Tuning a minibinder against a Bacillales sulfurtransferase

The starting design is a 94-residue minibinder that lays a short strand along the edge of a sheet in a Bacillales sulfurtransferase, with helices resting on the sheet's face. All structures and verdicts on binding here come from computation, with no measurement behind them.

The target sequence, possibly one domain of the protein: MNYQVLLYYKYTTIDDPEQFAQDHLAFCKAHHLKGRILVSTEGINGTLSGTKEETEQYMAHMHADERFKDMVFKIDEAERTCF

The starting binder: QESALEFIRKQLRAFANGRSTPIILEESESDEEARRWIRERAGGRVSSKEAKRLISIMLLIRAAAEQDEGDAEEAREIAEEIVEERIRRILARQ

Computed backbone of the complex, before any changes:
Amino acid sequence: MNYQVLLYYKYTTIDDPEQFAQDHLAFCKAHHLKGRILVSTEGINGTLSGTKEETEQYMAHMHADERFKDMVFKIDEAERTCF
Amino acid sequence: QESALEFIRKQLRAFANGRSTPIILEESESDEEARRWIRERAGGRVSSKEAKRLISIMLLIRAAAEQDEGDAEEAREIAEEIVEERIRRILARQ
């Protein structure tokens, strides 16, 4: 099974980082993503892993949000999750 | 646009000041070194919640270094200073 590791950061305003983090955690768990993300009022950065399908779903989810529509991901290939 | 290292430094400062929230989706064996580092400096005197937050900061340094931004050693040193400062603040409140 092919796994990918995503790395990203984006300067953007996030009005309620704690609420965003709760919602984002739920999304990531539902999509079986692993990793670490840091959220503040000034932006977001993270490293995530999953299958190619799972990481594509994450990127599509993020790009659907106006705050993150132009977010650029660094994508590395892996044989299994490294988390 | 600022570099990834500059962005990460600002995120770490926001964390140190209580203005950021980590999301943790798995604890793995790669976390073990960060856990040991935190335990050596804080012992059992920080809560499980704070320990998780500190571990997340240490692991996000690794992510910054992997984004091909210059000096991974500098990023590590900065994050260690910020985490040590956070530990001192937590312990001072106890």

Binder Thr21, Ile23 and Leu25 form backbone hydrogen bonds with target Val39, Ile37 and Gly35, respectively. The binder's first helix lies by target Tyr9, Tyr11 and Asn45, while its third covers target Arg36, Leu38 and Thr47. Each trial makes replacements in the incumbent, the best binder so far, and is judged against it.

Trial 1 makes E27Q and E66V. Binder Glu27 grazes target Arg36, and the backbone of Glu66 hydrogen-bonds to target Lys74. The variant ranks worse and has no reliable pose. Removing acids near basic target residues may hurt, as may putting a β-branched valine in a helix.

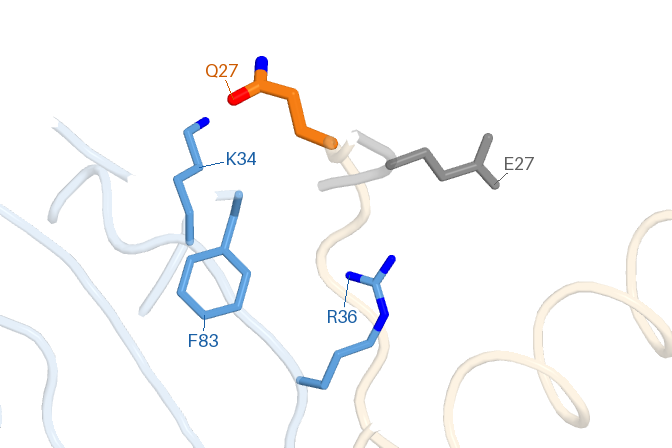
E27Q, overlaid on the earlier pose near target Lys34, Arg36 and Phe83, with the old side chain gray, the new one orange and the target blue. Throughout, dashed lines are the polar contacts of just the one model drawn; the text follows the consensus of the predictions, so the two can differ.

Trial 2 combines F7E and I24Y. Binder Phe7 nestles among target Tyr9, Lys10, Tyr11 and residues 43 to 45, whereas Ile24 only brushes target Leu25, Gly35 and Arg36. Computed binding goes down, and the placement becomes uncertain. Trading a well-packed ring for a charge is the likelier cause.

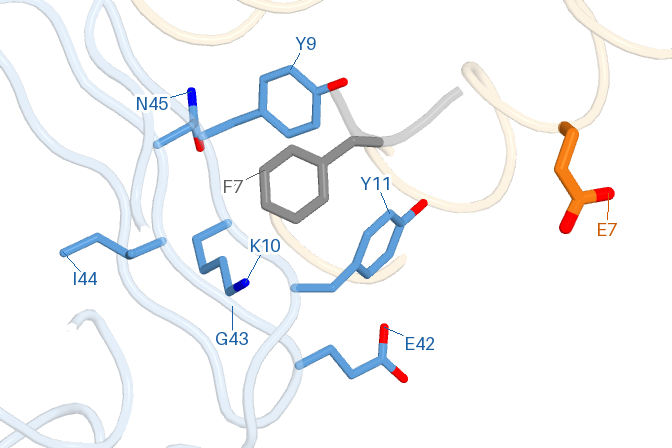
F7E, overlaid on the earlier pose, with target Tyr9, Tyr11 and Asn45.

In trial 3, I24M changes that same lightly touching isoleucine, and S28A removes a serine lying against target Phe83. The result is a predicted loss, again without a trustworthy pose. Isoleucine may help hold the binder's strand in shape, though position 24 is never changed alone.

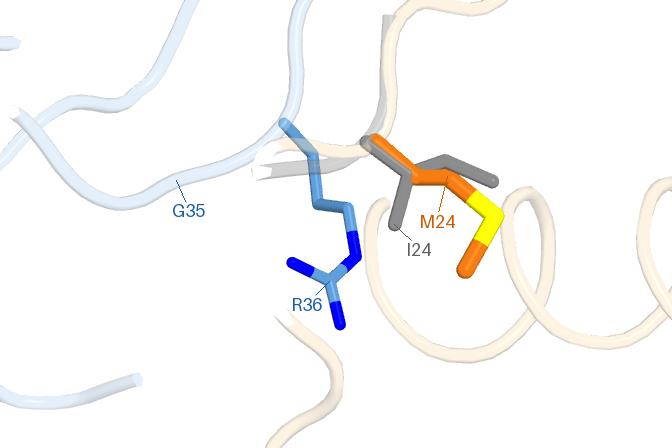
I24M beside target Gly35 and Arg36.

Trial 4 pairs S20A, at a loop serine resting on target Leu38 and Ser40, with E27D, at the glutamate skimming target Arg36. The modelled interface improves, and this variant becomes the incumbent. Ala20 keeps both neighbours, Asp27 has no persistent contact, and binder Ser56 now meets target Arg36. A methyl may suit the leucine's surface better than a hydroxyl does, but either replacement could be responsible.

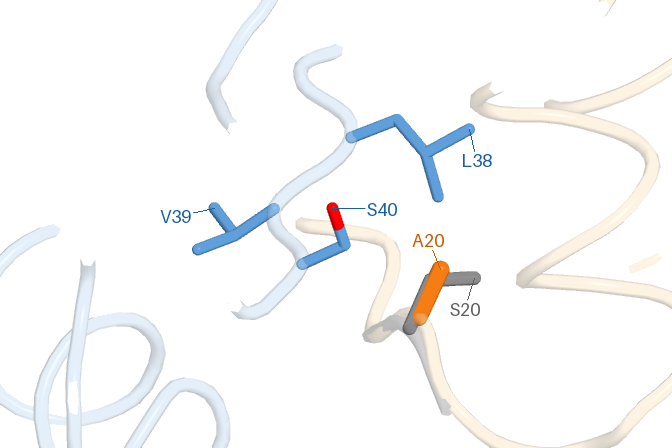
S20A with target Leu38, Val39 and Ser40.

Trial 5 introduces Q1H and I23K. Binder Gln1 hardly reaches target Tyr9, while Ile23 sits among target Ala21, His24, Leu25, Ile37 and Val39. The predicted loss is large, and no dependable pose emerges. Lysine would put a charge into the largely hydrophobic groove between the target's helix and edge strand, which probably explains it.

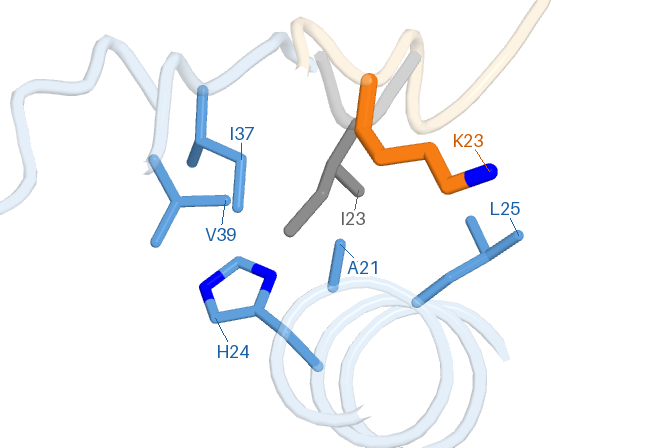
I23K amid target Ala21, His24, Leu25, Ile37 and Val39.

Trial 6 tests E2Y and L59E. Binder Glu2 hydrogen-bonds to target Tyr9 and Tyr11, and Leu59 leans on target Arg36. The ranking is essentially unchanged, so the incumbent stays. Tyr2 merely grazes Tyr9, Glu59 lies against Arg36 without a salt bridge, and binder Lys10 pairs with target Glu42. Either both positions are tolerant or the effects cancel.

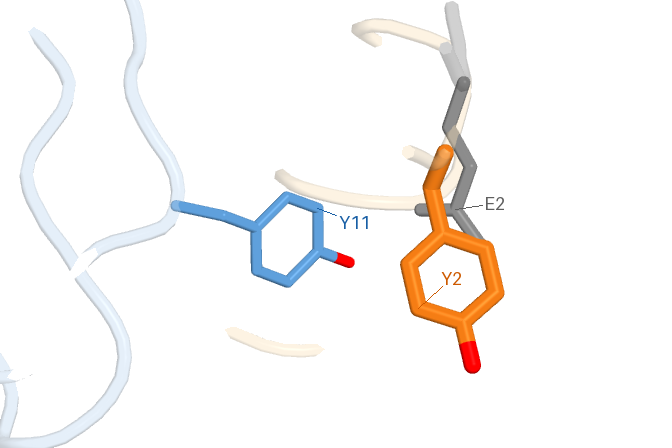
E2Y near target Tyr11.

Trial 7 brings I8A and T21V. Binder Ile8 rests on target Asn45, and Thr21 touches target Ala21 while pairing with the Val39 backbone. Computed binding goes up sharply, and both replacements carry forward. Val21 keeps the pairing and extends its packing to target Pro17 and Glu18. Ala8 largely withdraws from Asn45, which binder Gln11 now packs against. Valine retains threonine's strand-friendly branching while offering the target helix a nonpolar surface, a plausible benefit, although Ala8 may contribute too.

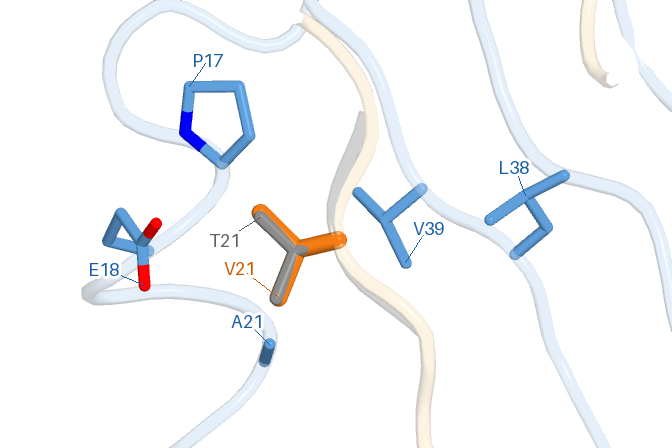
T21V with target Pro17, Glu18, Ala21 and Val39.

Trial 8 makes S3V and Q67V. Binder Ser3 brushes target Tyr9, and Gln67 spans target Leu7, Tyr8, Tyr9 and Lys74. This variant ranks far worse. Val3 settles on Tyr9, but Val67 reaches only Leu7 and Tyr9, and binder Glu2 and Ala4 lose their hydrogen bonds to the target's tyrosines. Valine may be too short at 67 and awkward in the helix.

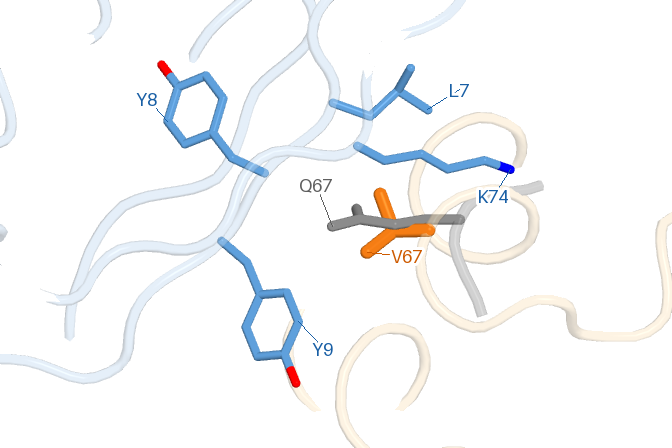
Q67V with target Leu7, Tyr8, Tyr9 and Lys74.

In trial 9 the replacements are A14L, at an alanine with no stable target contact, and S56A, at the serine against target Arg36. A large predicted gain makes this the incumbent. Leu14 just reaches target Tyr11, and Ala56 packs against target Leu38. Binder Gln11 now lies on Tyr11 and hydrogen-bonds to the backbone of target Lys10 and Ile44. The bonds from binder Glu2 and Ala4 vanish here too, so they look dispensable. Both new residues favor helices, and together they may seat the binder more snugly.

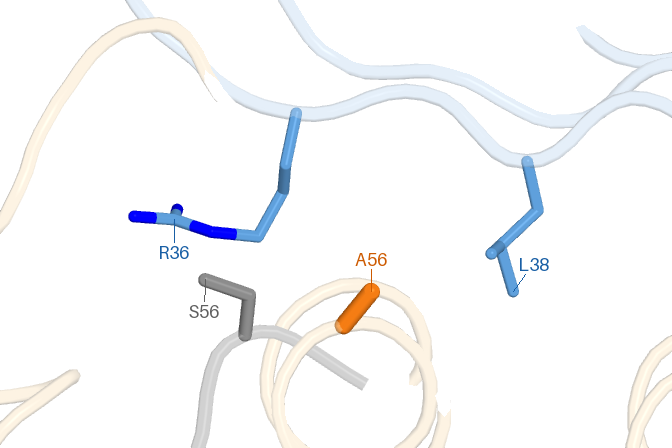
S56A beside target Arg36 and Leu38.

Trial 10 applies A20G and A64G. Binder Ala20 sits on target Leu38, and Ala64 makes glancing contact with target Leu7. The modelled interface deteriorates badly. Gly20 leaves Leu38 and only skims target Val39 and Ser40, Gly64 still grazes Leu7, and binder Phe7 comes off target Tyr11. A lost methyl and a more flexible backbone could both be costly.

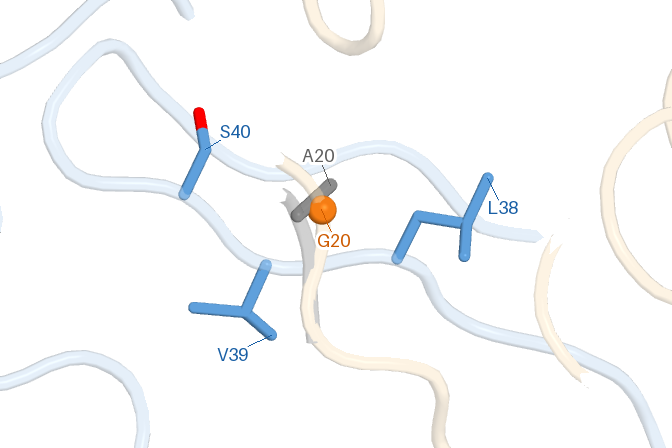
A20G with target Leu38, Val39 and Ser40.

Trial 11 combines F15Y and D27E. Binder Phe15 now covers target Leu38, Ser40, Gly43 and Ile44, while Asp27 has no lasting partner. Computed binding drops steeply. Tyr15 retains only Leu38, Glu27 finds no regular contact, and binder Gln11 loses its new backbone bonds. The added hydroxyl may not fit this close-packed site.

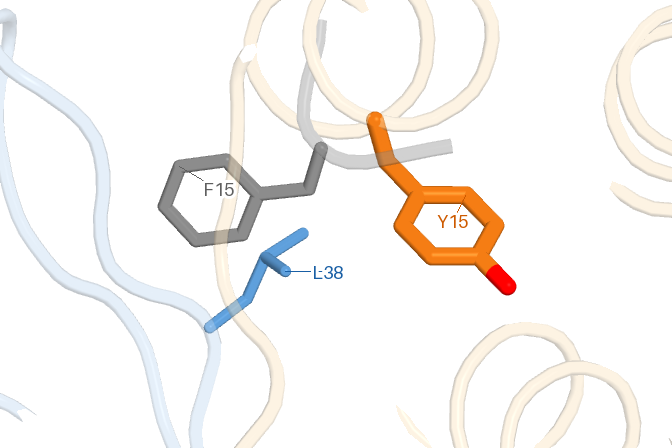
F15Y by target Leu38, with the old binder overlaid on the new pose.

Trial 12 again uses D27E at the unengaged aspartate, together with Q67H at the glutamine resting on target Leu7. The variant ranks worse. Glu27 brushes target Phe83 and His67 adds target Lys74, but binder Gln11 again gives up its backbone bonds. The local contacts do not explain the decline; sharing D27E with the previous trial casts suspicion on that replacement without isolating it.

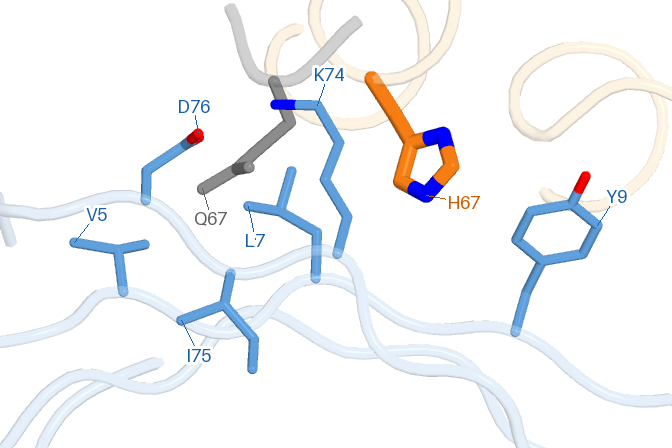
Q67H with target Leu7, Tyr9, Lys74 and Asp76.

Trial 13 tries A20L and A64P, at the alanines lying on target Leu38 and barely reaching target Leu7, respectively. A large predicted loss follows. Despite its size, Leu20 only grazes target Leu38, Val39 and Ser40, and Pro64 stays marginal. Position 20 may have little spare room, but proline's disruption of the third helix could be enough by itself.

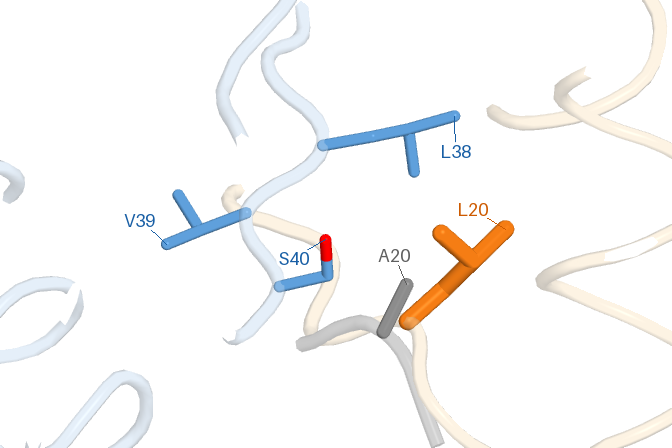
A20L with target Leu38, Val39 and Ser40.

Trial 14 makes A4M and D68P. Binder Ala4 fits against target Tyr9 and Lys74, and Asp68 forms a salt bridge with that lysine. The modelled interface deteriorates markedly. Met4 spreads over target Leu7, Tyr8 and Tyr9, Pro68 has no consistent contact, and Gln11's backbone bonds disappear. The missing charge pair may matter, and methionine's bulk may displace the first helix.

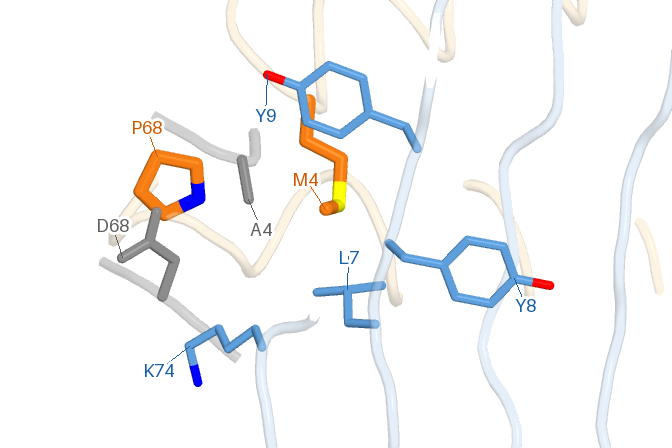
A4M and D68P with target Leu7, Tyr8, Tyr9 and Lys74.

Trial 15 introduces Q11H and V21M. Binder Gln11 hydrogen-bonds to target Asn45 and the backbone of Lys10 and Ile44, while Val21 meets target Pro17, Glu18 and Ala21. Computed binding goes down substantially. His11 turns to target Tyr9 and Tyr11, hydrogen-bonding to the latter, and Met21 keeps the strand pairing but loses Ala21. Histidine apparently cannot reproduce the amide's bonding pattern, and methionine may fit less neatly than valine.

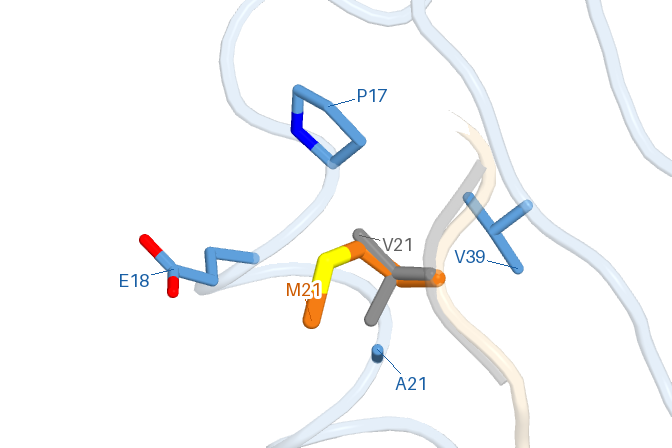
V21M with target Pro17, Glu18, Ala21 and Val39.

Trial 16 pairs Q11W, at the same hydrogen-bonding glutamine, with L14Y, at the leucine brushing target Tyr11. It ranks far worse. Trp11 packs broadly over target Tyr11, Leu38, Gly43, Ile44 and Asn45 but forms no hydrogen bonds, Tyr14 has no steady partner, and binder Phe15 leaves Leu38. As with histidine, a ring seems a poor substitute for glutamine here.

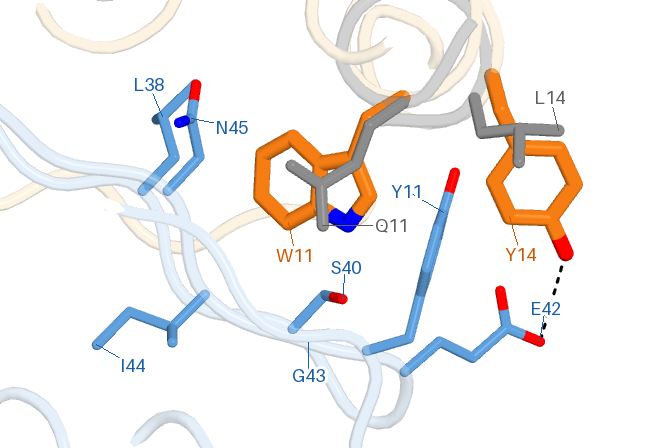
Q11W and L14Y with target Tyr11, Leu38, Ile44 and Asn45.

Trial 17 tests E26K and D68N. Binder Glu26 lies along target Lys34, Gly35 and Arg36, forming a salt bridge to the arginine, and Asp68 pairs with target Lys74. The predicted loss is large. Lys26 reaches target Phe83 and hydrogen-bonds through its backbone to Arg36, while Asn68 keeps a hydrogen bond to Lys74. Both salt bridges are gone, suggesting that these basic patches prefer acidic partners.

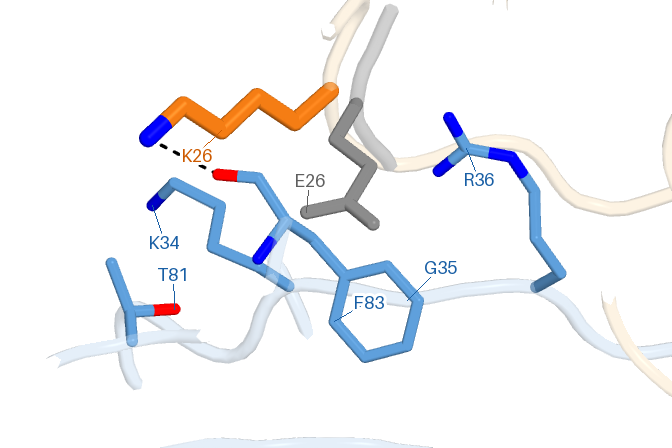
E26K with target Lys34, Gly35, Arg36 and Phe83.

The best design overall comes from trial 9 and carries I8A, A14L, S20A, T21V, E27D and S56A. It ranks far better than the start, with a confidently predicted interface.

Its sequence: QESALEFARKQLRLFANGRAVPIILEDSESDEEARRWIRERAGGRVSSKEAKRLIAIMLLIRAAAEQDEGDAEEAREIAEEIVEERIRRILARQ

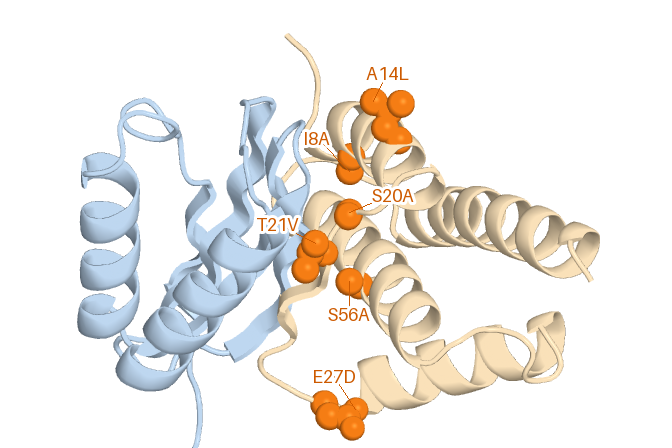
The final complex, with the target pale blue, the binder pale orange and side chains differing from the start as orange spheres.

Since the replacements come in pairs, individual preferences remain inferences. The predictions favor a binder that pairs with the target's edge strand at Gly35, Ile37 and Val39 and presents nonpolar side chains to the adjoining helix: Val21, Ile23 and Leu25. On the sheet face they favor covering target Leu38 with binder Phe15, Ile57, Leu60 and small alanines at 20 and 56. Binder Ala4 and Phe7 suit the target's tyrosine patch, while Gln11 supplies an amide for target Asn45 and nearby backbone. Around the rim, the preferred design matches charges, with binder Glu26 and Asp31 at target Arg36, Asp68 at target Lys74, and Lys49 at target Glu18.

The same predictions argue against charges at binder positions 7 and 23, rings at 11, a hydroxyl on Phe15, glycine or proline at 64, and removal of the acids at 26 and 68. Extra bulk at 4, 20 or 21 also accompanies predicted losses, so compact side chains that preserve the hydrogen bonds and salt bridges look the better choice.